Q: The target is pyridoxamine 5'-phosphate oxidase from Streptomyces, and the binder is a 77-residue helical minibinder.
Target sequence: MNPNDGFRELGRQECLDRLGGAPIGRVVHTRNALPAVVPVNFGLDGESAVVLRTSADSELARSIDGVVVAFEADAVDAAAHSGWSVVVTGHALVVSDPAEHDHLIRTGPRSWVASPRDVFIRIASELVTGRELVGGRTLYGVELPL
Starting binder sequence: SETRRRLRRYREQLEEALRELEEDPNASEELKESVRILIALVSHVEEYADKVSPSLMGAVDASVRRMLRAVAKELAS

Co-folded model of the target and the binder:
Amino acid sequence: MNPNDGFRELGRQECLDRLGGAPIGRVVHTRNALPAVVPVNFGLDGESAVVLRTSADSELARSIDGVVVAFEADAVDAAAHSGWSVVVTGHALVVSDPAEHDHLIRTGPRSWVASPRDVFIRIASELVTGRELVGGRTLYGVELPL
Amino acid sequence: SETRRRLRRYREQLEEALRELEEDPNASEELKESVRILIALVSHVEEYADKVSPSLMGAVDASVRRMLRAVAKELAS
């Protein structure tokens, strides 16, 4: 990160705070021999994991079960020229315990897409990194309005 | 750091594996793309090596070893 490119590196807790306010993120996987970036509904399990919700028929669950993956979420405020991006890198596991699955159905992330059967995937929040562009930064040493 | 050196070695091993797959006319395009994605992931982890826990390093170990075994099987077929 170049200090003069307008981005500030976020600490772990700052990253988790941003993620808590966003309902959609994305994971990269392979579909039909091409990279695919799949938007998914997600939530946080405290500070320990990102929990994804996707269709049971999804290739995403099969592609990432038992594998280290990266999950990304972001937000942009174009009017304020500001925004952030957070990446969580960690081991992904499909939730297979029926009691945990039932708990997540009741209390976990909501799906914005109707599906007859969903699955949940935990990504351990082992490495959490992020960047923020803050509006109103000075330009040439002059304070600018937001 | 020793973590950064281990991650660099893994990235280099994966890059070599990808070159071998690209030279094999029978190699699966899906496997090649999976290797490319893992290279990108390991590179990201390498950039943040000072923040990598032993747990994450263990998970990366497992993923890289699994991928390299899959590549070896493909090249032998």
The structures here are computer models, and the effects on binding are estimates drawn from them that no experiment has tested. The first candidate carries two substitutions, L41F on helix 2 and S55F on helix 3. If both went into the binder, would the complex with the target be more or less stable?

A: Much less stable, by prediction, so the starting design remains the current lead. In that design, the binder's Leu41 rests against the target's Val68, Val69 and Thr89, while its Ser55 hydrogen-bonds to the target's Glu126. With two phenylalanines, the model gives no reliable placement for either side chain. Two larger rings may be hard to fit here, but the candidate can't show which one does the harm.

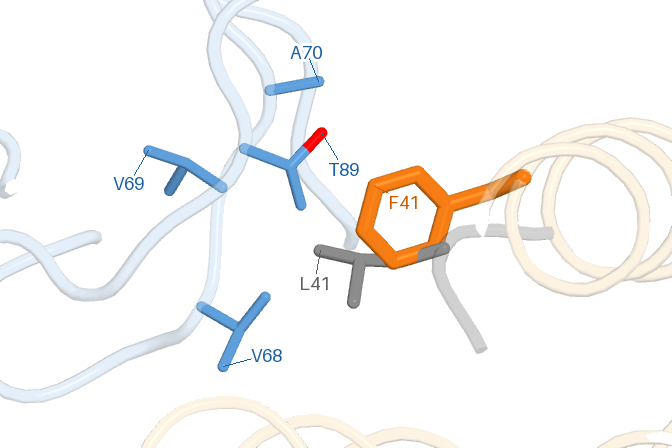
L41F on the binder, old side chain gray and new one orange, with the target's Val68, Val69, Ala70 and Thr89 in blue. Only one of the repeated predictions is pictured each time, with dashes for its possible hydrogen bonds; the text counts only contacts that most of the models share.

Q: Binder residue Glu33, on helix 2, sits against the target's Thr30, Leu34 and Pro35. If the binder carried E33L, would its binding to the target get stronger?

A: No, it is predicted to weaken instead, and Glu33 stays. Leucine might seem a natural partner for the target's Leu34 and Pro35, yet the model can't place it with confidence. The contacts don't explain the loss. What they do show is that glutamate's own chain already lies along this patch, so a greasier residue isn't automatically an improvement.

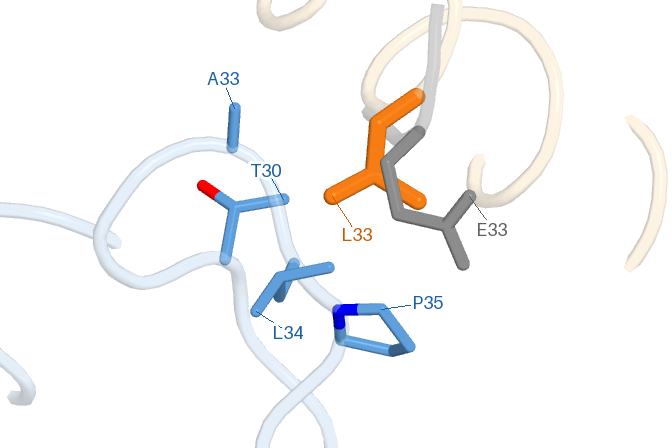
E33L on the binder, with the target's Thr30, Ala33, Leu34 and Pro35.

Q: On helix 3, binder residue Leu56 touches the target's Glu126 and Leu127. What does L56N do to the strength of the complex?

A: It weakens it badly, according to the prediction, so Leu56 is kept. The new asparagine has no dependable position in the model. A likely reason is polarity: leucine offers the target's Leu127 a greasy partner, whereas asparagine is smaller and polar.

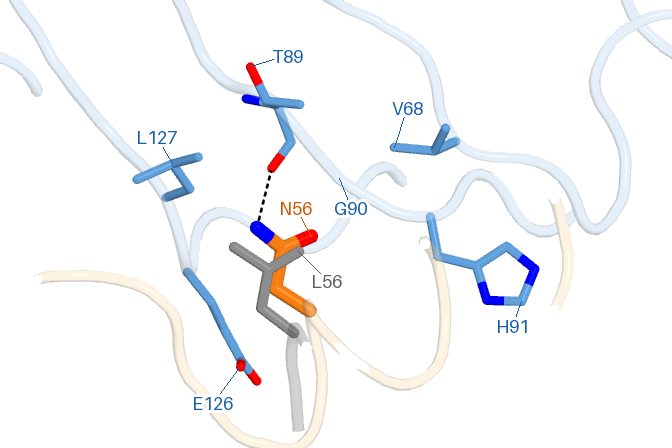
L56N on the binder, with the target's Val68, Thr89, Gly90, His91, Glu126 and Leu127.

Q: Further along helix 3, binder residue Ser63 lies against the target's Val68 and hydrogen-bonds to that valine's backbone. If S63Q went into the binder, would the complex be more or less stable?

A: More stable, the prediction says, and S63Q becomes part of the current lead. Gln63 keeps the hydrogen bond to the backbone of the target's Val68 and also reaches the neighboring Val67. The gain probably comes from length: glutamine covers more of the target's strand and still has a polar end for the hydrogen bond.

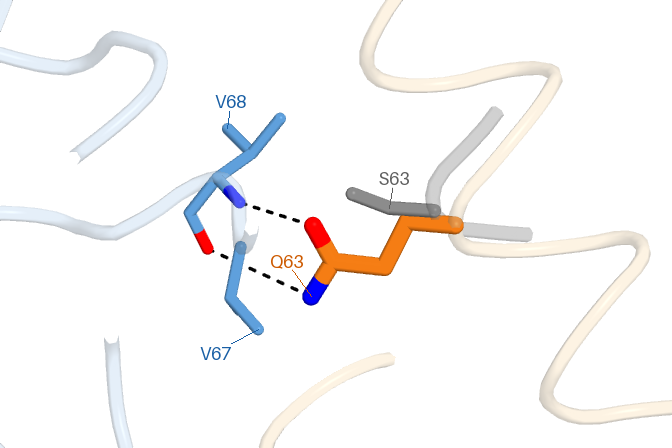
S63Q on the binder, with the target's Val67 and Val68.

Q: Now the lead has Gln63. Binder residue Tyr48, on helix 2, contacts the target's Leu127 and Thr129. If the binder carried Y48H, would its binding get stronger?

A: No, binding is expected to stay about the same, so the lead keeps Tyr48. His48 touches the same two target residues, Leu127 and Thr129. Both side chains are flat aromatic rings, which may be why the swap matters so little.

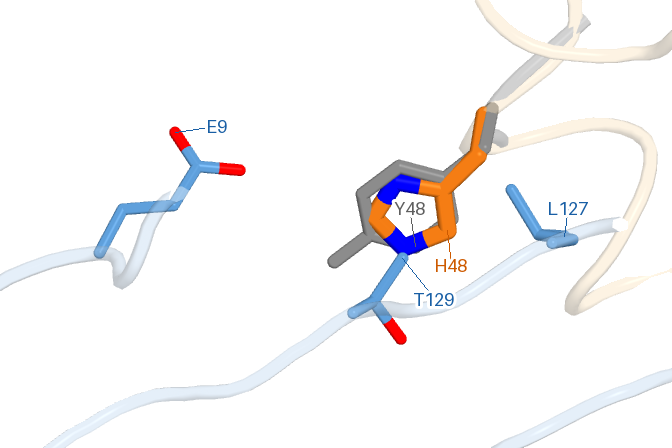
Y48H on the binder, with the target's Glu9, Leu127 and Thr129.

Q: What does a different change at that position, Y48L, do to the strength of the complex when it comes together with S55L on helix 3?

A: The pair is predicted to weaken it greatly, and neither substitution is carried forward. Neither leucine settles into a trustworthy position. Tyr48 loses its ring, and Ser55 is replaced by a residue that cannot hydrogen-bond through its side chain to the target's Glu126. Either change could be responsible, and the pair doesn't separate them.

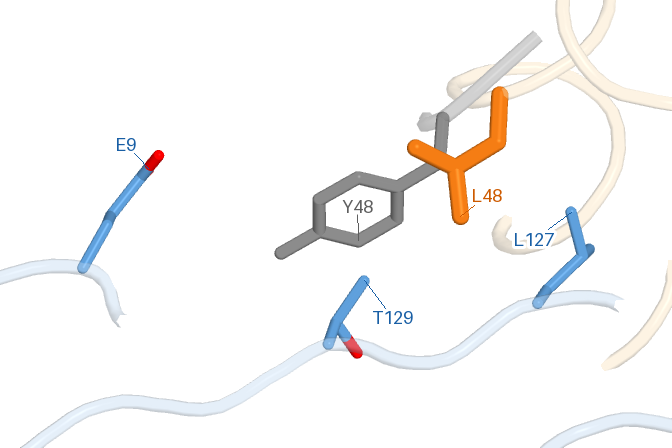
Y48L on the binder, with the target's Glu9, Leu127 and Thr129.

Q: In the current lead, binder residue Lys51, near the end of helix 2, forms a salt bridge with the target's Glu9 and rests on its Leu127. If K51Y went in, would the complex be more or less stable?

A: Less stable, in the prediction, so Lys51 stays. Tyr51 cannot form the salt bridge, being uncharged, and it only grazes the target's Leu127. Losing both contacts at once is the likely cost.

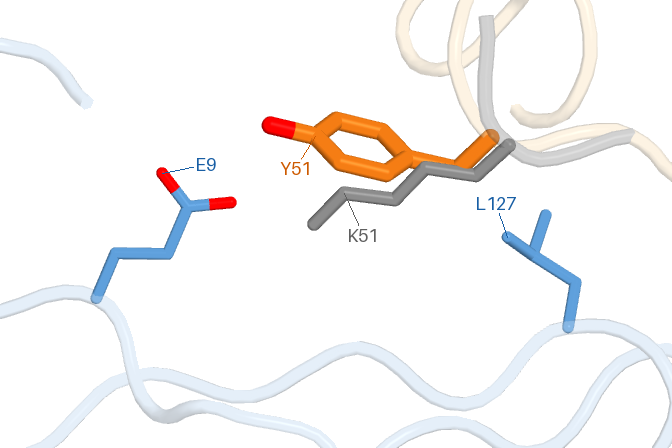
K51Y on the binder, with the target's Glu9 and Leu127.

Q: Binder residue His44, in the middle of helix 2, sits against the target's Val87. If the binder carried H44Y, would its binding get stronger?

A: No, the prediction has it staying about the same, and His44 is retained. Tyr44 still covers Val87 and adds a hydrogen bond to the target's Thr129. That extra bond brings no predicted benefit, and the contacts don't say why.

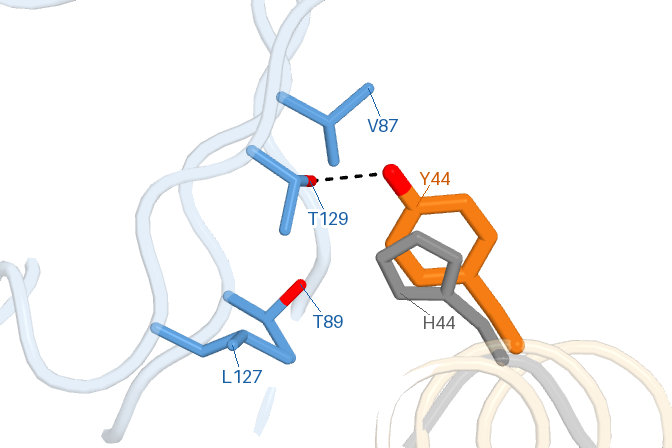
H44Y on the binder, with the target's Val87, Thr89, Leu127 and Thr129.

Q: Binder residue Ala59, on helix 3, makes only slight contact with the target's Val68 in the current lead. What does A59R do to the strength of the complex?

A: It strengthens it, as modelled, and A59R joins S63Q in the lead. Arg59 lies against the target's His91 and hydrogen-bonds to it. Reach is the probable advantage, since alanine's side chain is very short. The binder's Lys51 loses its contact with the target's Leu127 in this model, but the overall prediction still improves.

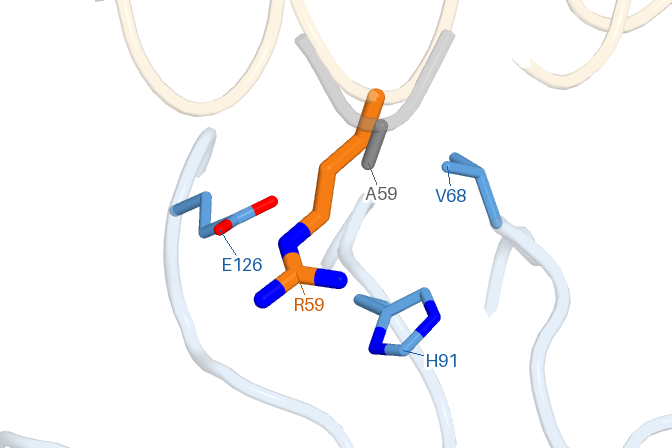
A59R on the binder, with the target's Val68, His91 and Glu126.

Q: With Arg59 in place, Y48H can be asked about again. Would the complex be more or less stable with it now?

A: About equally stable, by the same kind of estimate, so Tyr48 remains. Both the tyrosine and the histidine touch the target's Leu127 and Thr129, as they did before Arg59 arrived. Either aromatic ring seems to serve here.

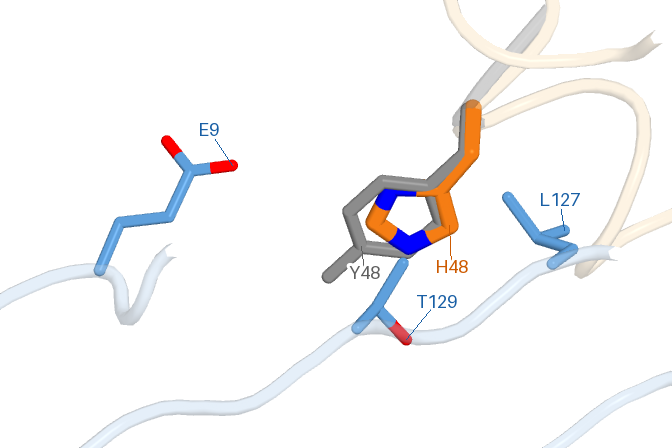
Y48H on the binder carrying Arg59, with the target's Glu9, Leu127 and Thr129.

Q: Lys51 of the binder now makes only faint contact with the target's Glu9 and Leu127. If the binder carried K51Q, would its binding get stronger?

A: No, it is predicted to hold about level, and Lys51 is kept. Gln51 gives up the positive charge but rests more firmly on the target's Leu127, which may balance the loss. Elsewhere, the binder's Val60 gains contact with the target's Val68.

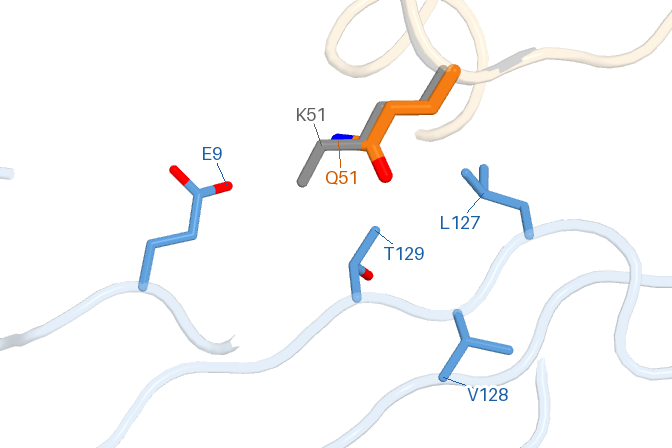
K51Q on the binder, with the target's Glu9, Leu127, Val128 and Thr129.

Q: Another candidate pairs Y10H on helix 1 with L38E on helix 2. Neither original residue has a lasting contact with the target. What does the pair do to the strength of the complex?

A: It strengthens it, the prediction says, and both substitutions enter the lead. Yet His10 and Glu38 have no lasting contact with the target either, so the interface doesn't explain the gain. Any effect may run through the binder itself, and the credit can't be divided between the two.

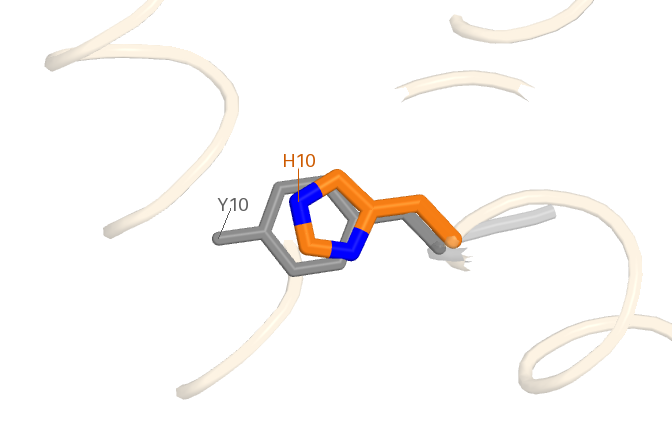
Y10H on the binder, with no target residue close enough to be drawn.

Q: The lead now holds His10, Glu38, Arg59 and Gln63. Going back to His44, which still faces the target's Val87, would H44K make the complex more or less stable?

A: Far less stable, by prediction, so His44 stays. Lys44 has no steady contact with the target at all. Histidine and tyrosine both place a ring on Val87, whereas lysine brings a flexible, charged chain that probably suits this greasy spot poorly.

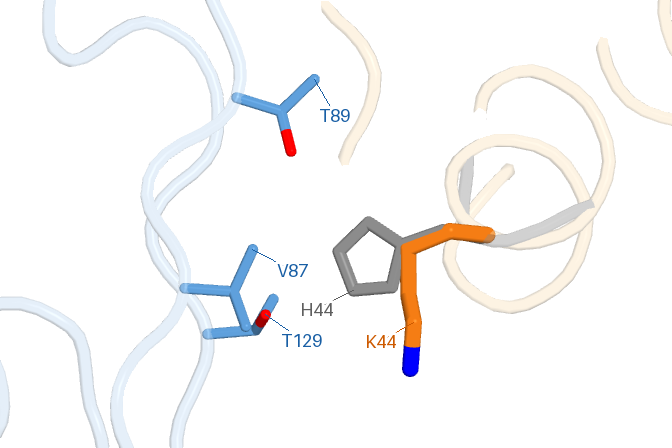
H44K on the binder, with the target's Val87, Thr89 and Thr129.

Q: In the lead, the binder's Ile37 on helix 2 touches the target's Val28, His29 and Thr30. Its Arg59 touches Val68 and His91, with a hydrogen bond to His91 and a salt bridge to Glu126. If the binder carried I37L and R59W together, would its binding get stronger?

A: No, the forecast is for about the same binding, and neither is adopted. Leu37 keeps Val28 and His29 but loses Thr30. Trp59 keeps its contact and hydrogen bond with His91 and touches Gly66, but the salt bridge to Glu126 is gone. The binder's Ser55 now hydrogen-bonds to Glu126, and its Val60 meets Val68. These gains may offset the losses, though the pair hides what each substitution does.

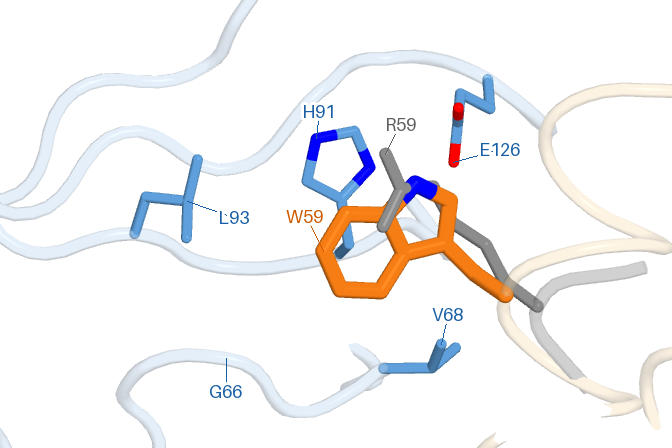
R59W on the binder, with the target's Gly66, Val68, His91, Leu93 and Glu126.

Q: Glu33 of the binder now contacts the target's Thr30, Ala33, Leu34 and Pro35. What does E33Y do to the strength of the complex in combination with R59V?

A: Together they are predicted to weaken it severely, so Glu33 and Arg59 both stay. Tyr33 keeps every contact except Thr30. Val59 touches only the target's Val68, losing His91 and Glu126, probably because valine is too short. The binder's Ser53 gains a hydrogen bond to Glu126, without rescuing the prediction. How much of the harm belongs to each substitution is unknown.

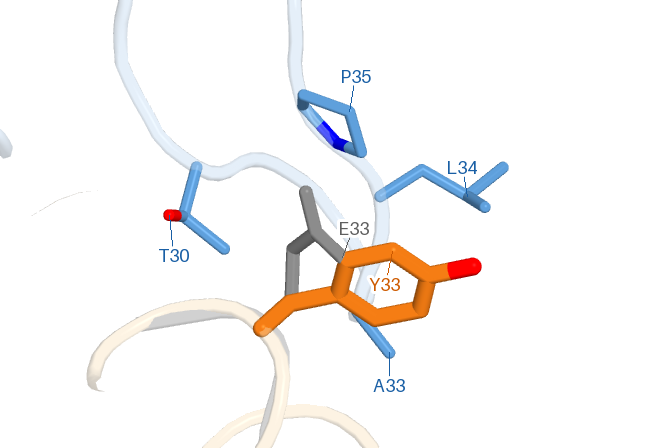
E33Y on the binder, with the target's Thr30, Ala33, Leu34 and Pro35.

Q: And R59L alone: would the complex be more or less stable?

A: About equally stable, as predicted, so Arg59 is kept. Leu59 still rests on the target's His91 but has no charge for Glu126 and no hydrogen bond to His91. The binder's Ser55 picks up a hydrogen bond to Glu126, while its Ile37 loses Thr30. Contact with His91 may matter more at this position than arginine's charge.

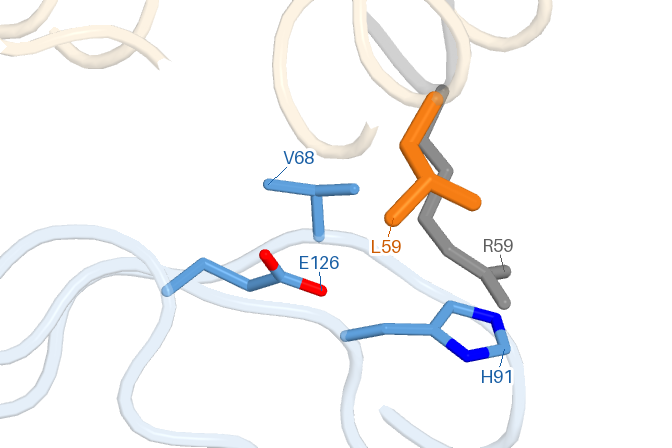
R59L on the binder, with the target's Val68, His91 and Glu126.

Q: Which design comes out best overall?

A: The lead carrying Y10H, L38E, A59R and S63Q, which is predicted to bind far better than the starting design. Its modelled interface is a confident one.
Best binder sequence: SETRRRLRRHREQLEEALRELEEDPNASEELKESVRIEIALVSHVEEYADKVSPSLMGRVDAQVRRMLRAVAKELAS

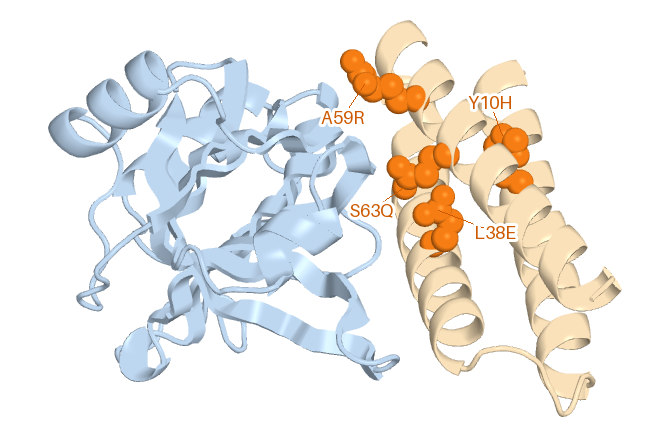
The whole complex, target in pale blue and binder in pale orange, with the side chains that differ from the start shown as orange spheres.

Q: What, then, does this target want from a binder?

A: The predictions favor two neighboring helices laid across the target's strands, with greasy contacts at the center and polar reach around them. On helix 3, position 56 favors leucine against the target's Leu127, and polar asparagine is best avoided. Position 63 favors glutamine, long enough to cover Val68 while hydrogen-bonding to its backbone. Position 59 favors a side chain that reaches His91: arginine improves on alanine, and leucine does about as well as arginine. Valine looks doubtful there, though it was seen only alongside E33Y.

On helix 2, position 44 favors an aromatic ring over Val87, histidine or tyrosine, and lysine is one to avoid. Position 48 accepts tyrosine or histidine against Leu127 and Thr129. Position 51 takes lysine or glutamine, but not tyrosine. Position 33 favors glutamate over leucine, for reasons the contacts leave open, and tyrosine there is suspect. Ile37 covers Val28 and His29, and leucine may serve too, judging only from a pair.

Some doubts remain. Leu41 sits well against Val68 and Val69, and large greasy residues at position 55 look risky, but those changes came only in pairs. The gain from Y10H and L38E is also shared, and it's a reminder that residues away from the target can still shift the prediction.